The target was an N-acetylmuramoyl-L-alanine amidase from Clostridiaceae, possibly just one domain of it.

Target sequence: MTGWQTIDGVKYSFSSTGVLQDGWVQDGGNWRFYSGNKPLTGWWSIGGGDAKKTYYFDPYGNMTAGKWLQIDGQWYYFNADGALARSVRIDGYEVDEHGVRKSK

Starting nanobody, numbered sequentially along the chain: EVQLQASGGGLVQAGGSLRLSCAASRSVSSMFRLGWYRQAPGKQRELVASIYSSGITIYPDSVKGRFAISRDNAENTVYLQMNSLKPEDTAVYYCNTRDLDGREFWGQGTQVTVSS

All structures and effects described here are predictions from a structural model, and none has been checked by measurement.

With F32H in CDR1 and Y52T and T57H in CDR2, predicted binding weakened. In the starting design, F32 lay against target D22, Y52 covered target D22 and F33, and T57 hydrogen-bonded to the backbone of target G47. The variant could not be placed reliably, so its contacts are unknown and no single edit can be blamed. The starting design remained the parent.

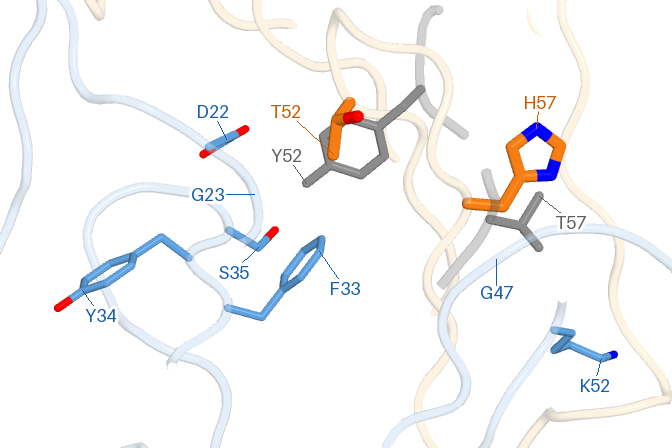
Y52T and T57H near target D22, F33 and G47, with old side chains in gray, new ones in orange and target residues in blue. The close-ups each come from a single predicted structure, whose polar contacts are dashed; only those that persist from model to model count as bonds in the text.

In this binder, the CDR3 edit D101S boosted predicted binding. The aspartate had only grazed target V19, and the serine made no lasting contact. Shedding a negative charge might help near an acidic patch, but binder E104 also came close to target D22, so the contacts don't really explain the gain. This variant became the parent.

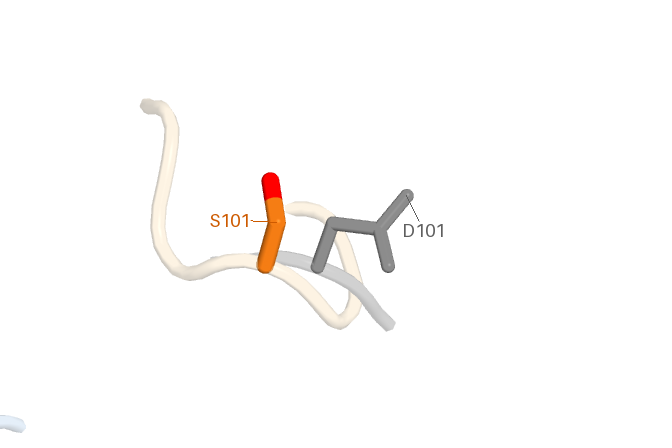
D101S, with no target residue close enough to be drawn.

F32Y probably left the binder holding the target less tightly, according to the model. The tyrosine kept the contact with target D22 and added target W4, while binder E104 moved away from D22. That looks favorable on paper. The added hydroxyl may have been costly to bury without a hydrogen-bond partner, and the parent kept F32.

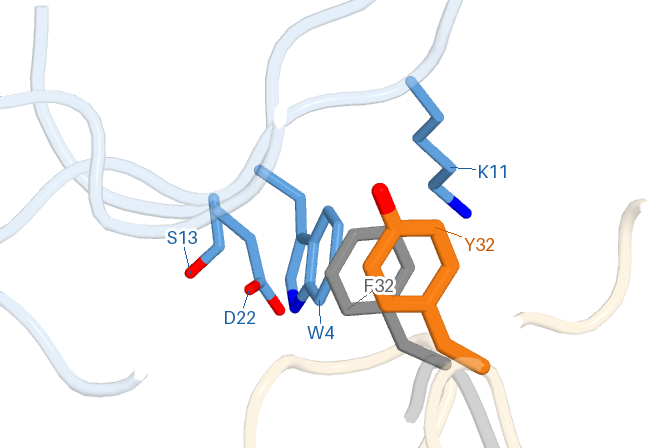
F32Y beside target W4, K11, S13 and D22.

With T57E in CDR2, modelled binding improved. The glutamate gave up threonine's side-chain hydrogen bond to target G47 but kept the backbone-to-backbone one. It also lay along target K52 and formed a salt bridge with it, which is the likely source of the gain. Binder Y59 now touched that lysine too, and binder E104 was no longer near target D22. The edit was carried forward.

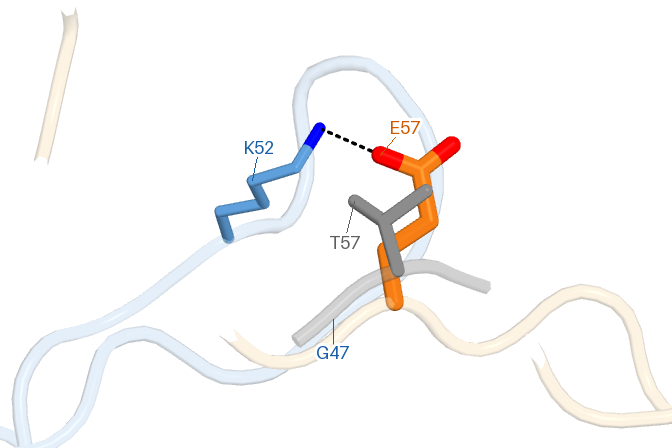
T57E with target G47 and K52.

In this binder, Y52E sharply reduced predicted binding. The tyrosine had rested on target D22 and F33 and hydrogen-bonded to the backbone of target Y34. Glutamate lost all of that and put a negative charge next to D22, so lost packing and repulsion probably compounded each other. Binder E57 also stopped lying along target K52, and binder I58 left target I46. Y52 stayed.

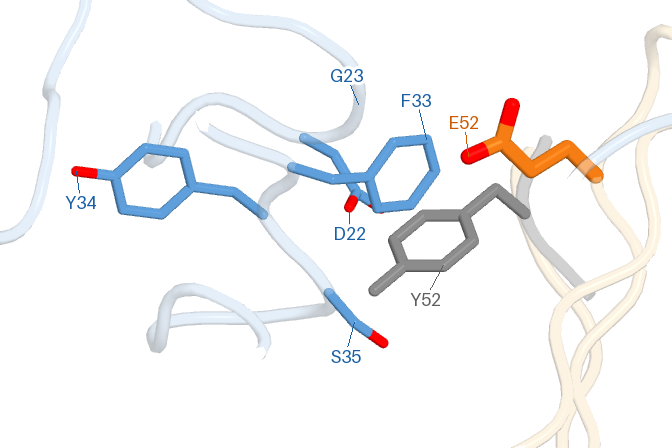
Y52E among target D22, F33 and Y34.

Together, R33K in CDR1, Y59L in CDR2 and R98Y in CDR3 probably left the binder gripping the target more tightly in the model. Both arginines had formed salt bridges with target D22 in the starting design, but in the parent they only brushed the surface. K33 now lay against D22, formed a salt bridge with it and hydrogen-bonded to target S35. Y98 settled on target L20, a reasonable nonpolar partner for a ring. L59 preserved the tyrosine's backbone hydrogen bond to target S45 and its contact with target K52.

The pose also shifted: binder F32 gained target W4 and K11, binder Y52 gained target V10, and binder I58 lost target W44. The credit belongs to the set, and all three edits went into the new parent.

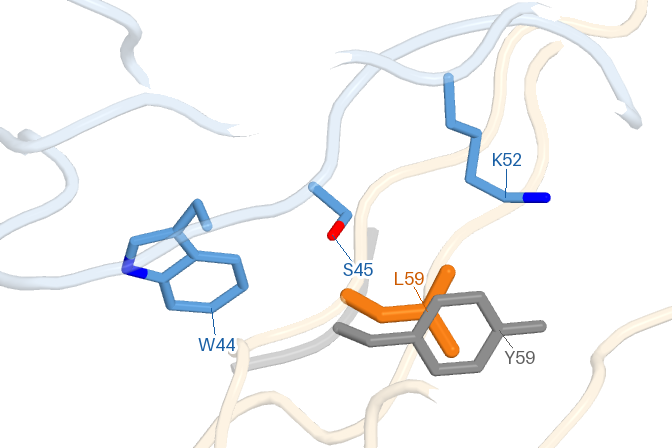
Y59L next to target W44, S45 and K52.

With S53L in CDR2, predicted binding held about steady. The serine had only skimmed target K11, and the leucine found no consistent partner. A larger hydrophobic side chain presumably has little to offer where there is nothing to bury it against. The parent kept S53.

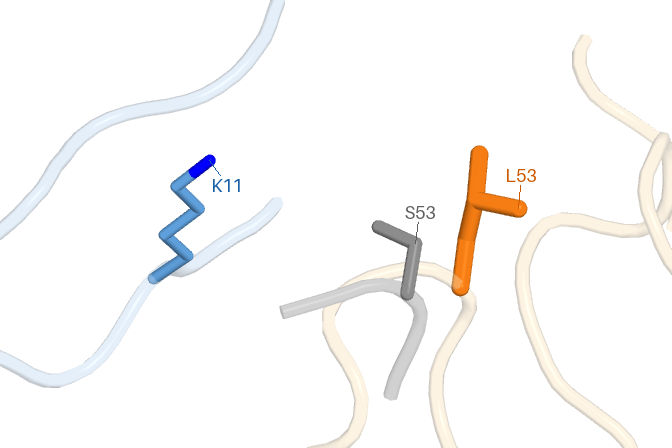
S53L near target K11.

In this binder, the CDR2 edit I56S reduced computed binding. Isoleucine had sat against target V10 and G47, whereas serine only brushed target G47 and G48. Binder F32, Y52 and L59 also lost their respective contacts with target K11, V10 and K52. Serine may be too small to support this part of the interface, and I56 was retained.

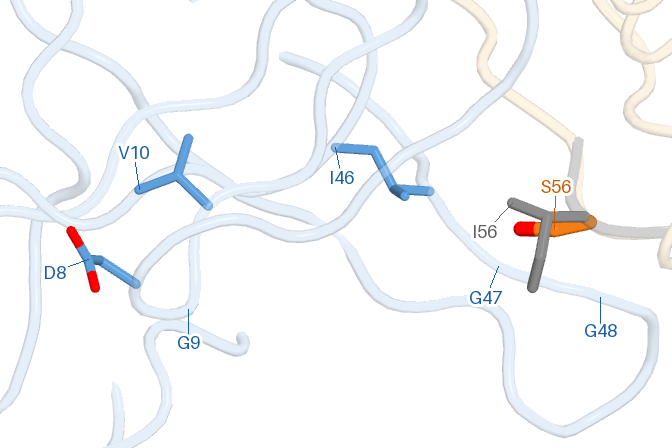
I56S between target V10 and the stretch from I46 to G48.

K33R, a return to the original residue, probably left the binder less tightly bound in the prediction. Arginine kept the salt bridge to target D22 and the hydrogen bond to target S35, but lost lysine's close packing against D22. Binder I58 gained target L40, while binder F32 lost target K11 and both Y52 and I56 lost target V10. The charge was unchanged, which suggests that the slimmer lysine fitted this pose better. K33 stayed.

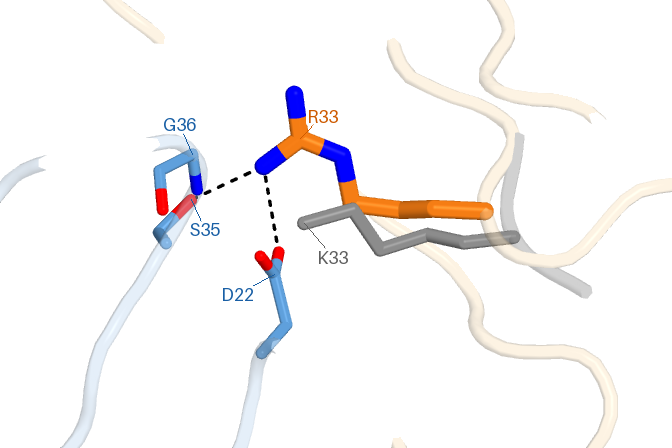
K33R with target D22, S35 and G36.

With I58T in CDR2, predicted binding weakened greatly. Isoleucine had nestled against target F33 and I46, and threonine touched both of them as well as target W44. Touching more residues did not help, likely because a smaller, polar side chain suits this hydrophobic patch poorly. Binder F32 also lost target W4, and binder Y52 and I56 lost target V10. The edit was dropped.

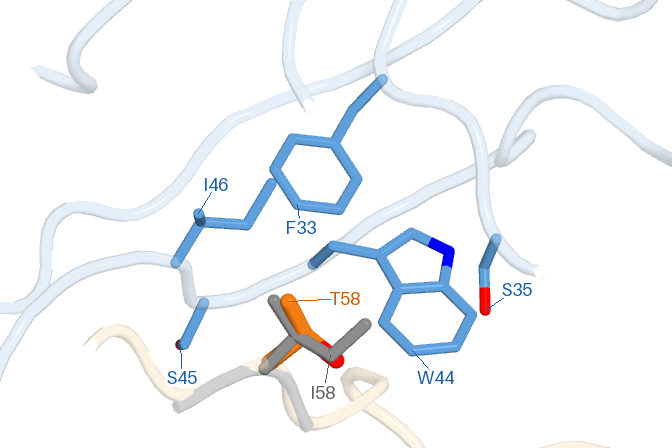
I58T facing target F33, W44 and I46.

In this binder, combining Y52D, E57Q and S101K cut predicted binding severely. In the parent, Y52 contacted target V10, D22 and F33 and hydrogen-bonded to D22, E57 paired with target K52, and S101 had no regular partner. The model found no trustworthy placement for the variant. An acid at binder position 52 is a plausible culprit given Y52E, but the edits were not separated, and none was kept.

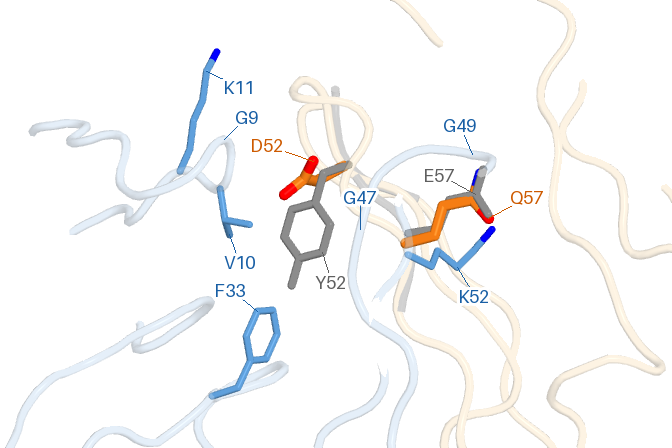
Y52D and E57Q, with the variant laid onto the parent's pose, near target V10, F33, G47 and K52.

The CDR2 edits S54A, I56V and E57Q probably left the binder holding on less tightly, going by the model. Alanine could not make serine's hydrogen bond to the backbone of target G9. Valine kept target G47 but no longer reached target V10, which binder Y52 also lost. Glutamine kept the backbone bond to G47 and still lay along target K52, but with a neutral hydrogen bond in place of the salt bridge. Any of these could have contributed, and the parent was unchanged.

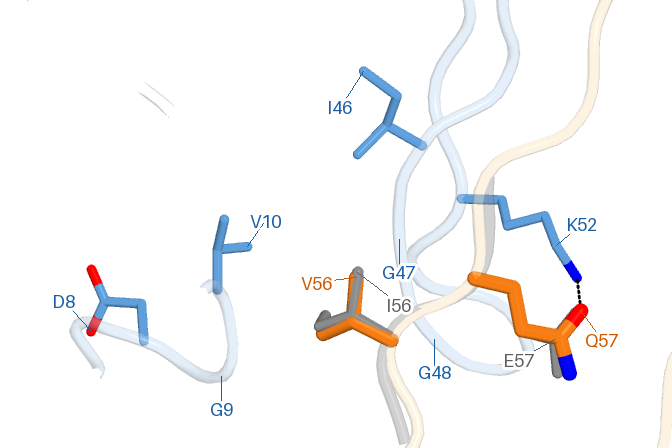
E57Q and I56V with target V10, G47 and K52.

With E57S, modelled binding weakened. Serine held the backbone bond to target G47 and hydrogen-bonded to target K52, but it lost glutamate's salt bridge and packing against that lysine. Binder L59 also lost K52 and binder I56 lost target V10, while binder I58 gained target W44. Taken with T57E, this suggests that the site rewards a long, negatively charged side chain. E57 stayed.

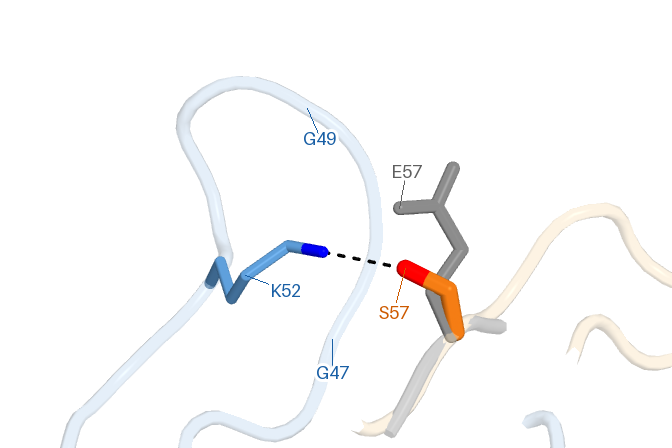
E57S near target G47, G49 and K52.

In this binder, Y52K reduced predicted binding. Lysine formed a salt bridge with target D22 but gave up the ring's packing against target V10, D22 and F33. Binder F32 traded target W4 and K11 for L20, binder I56 lost target V10, and binder I58 picked up target W44. The penalty was smaller than for Y52E on an earlier parent, as the charge of D22 would suggest, but an ion pair apparently could not replace the ring. Y52 was kept.

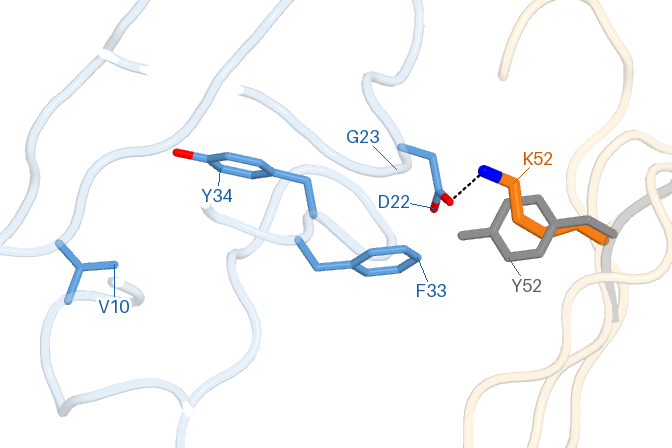
Y52K beside target V10, D22 and F33.

I58M probably left the binder attached less tightly, by the model's estimate. Methionine kept target F33 and I46 and extended to target L40 and W44, so the contacts alone don't explain the loss. Since threonine also fared worse, the patch may prefer a side chain that is both nonpolar and compactly branched. The parent kept I58.

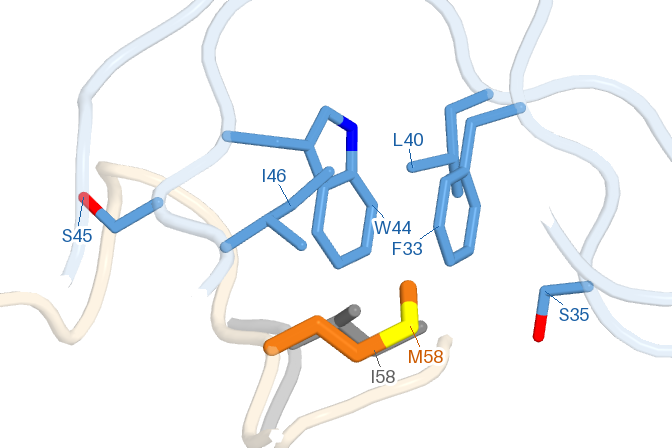
I58M among target F33, L40, W44 and I46.

With I56T, predicted binding was about the same. Threonine stayed against target G47 but lost target V10, as did binder Y52, and binder F32 lost target W4 and K11. Those contacts were evidently dispensable here. Threonine shares isoleucine's branching and kept the G47 packing that serine lost, which may be what mattered. Valine kept it too, but its effect was confounded by accompanying edits. The parent stayed as it was.

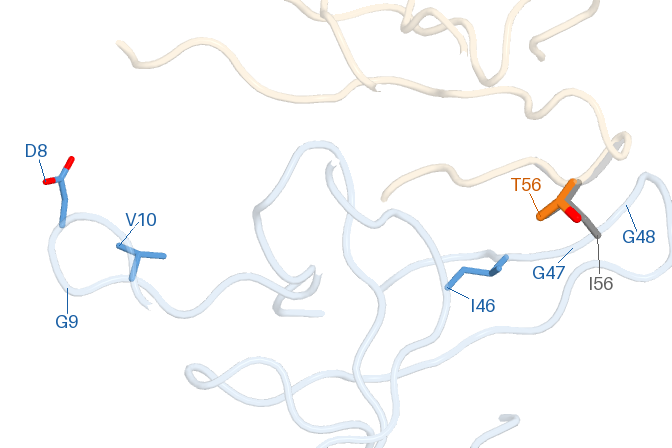
I56T near target V10, I46, G47 and G48.

The best design was therefore the parent carrying R33K, T57E, Y59L, R98Y and D101S. It was predicted to bind far better than the starting nanobody, with a confidently modelled interface.

Final sequence: EVQLQASGGGLVQAGGSLRLSCAASRSVSSMFKLGWYRQAPGKQRELVASIYSSGIEILPDSVKGRFAISRDNAENTVYLQMNSLKPEDTAVYYCNTYDLSGREFWGQGTQVTVSS

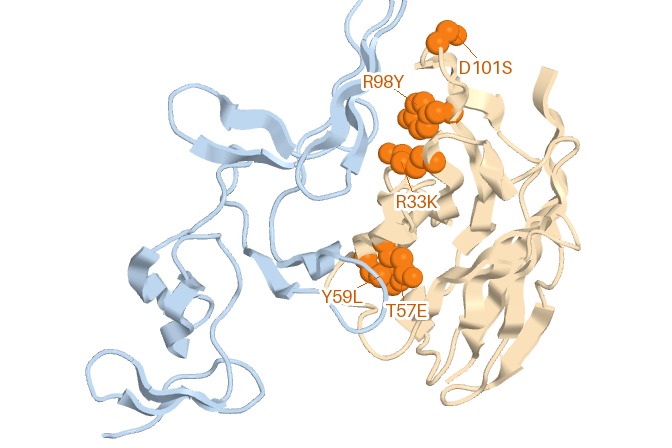
The whole final complex, with the target in pale blue, the binder in pale orange and side chains that differ from the start as orange spheres.

For this target, the predictions favor a binder whose CDR2 and adjoining framework run along the target's W43 to G47 strand, with backbone hydrogen bonds from binder positions 57, 59 and 61. On that stretch, they favor glutamate at 57 to pair with target K52, isoleucine at 58 against target F33 and I46, and a branched residue, isoleucine or threonine, at 56 against target G47.

Around target D22, they favor tyrosine at binder position 52, phenylalanine at 32 and lysine at 33. Binder L59 against target K52, Y98 against target L20 and the S54 hydrogen bond to target G9 belong to the preferred design, though none was tested alone. Binder positions 53 and 101 made little contact, with serine preferred over aspartate at 101.

The predictions argue most strongly against an acid at binder position 52 and threonine at 58. They also disfavor lysine at 52, serine at 56 or 57, and the conservative-looking F32Y, K33R and I58M, which suggests that shape matters here as well as charge and hydrophobicity.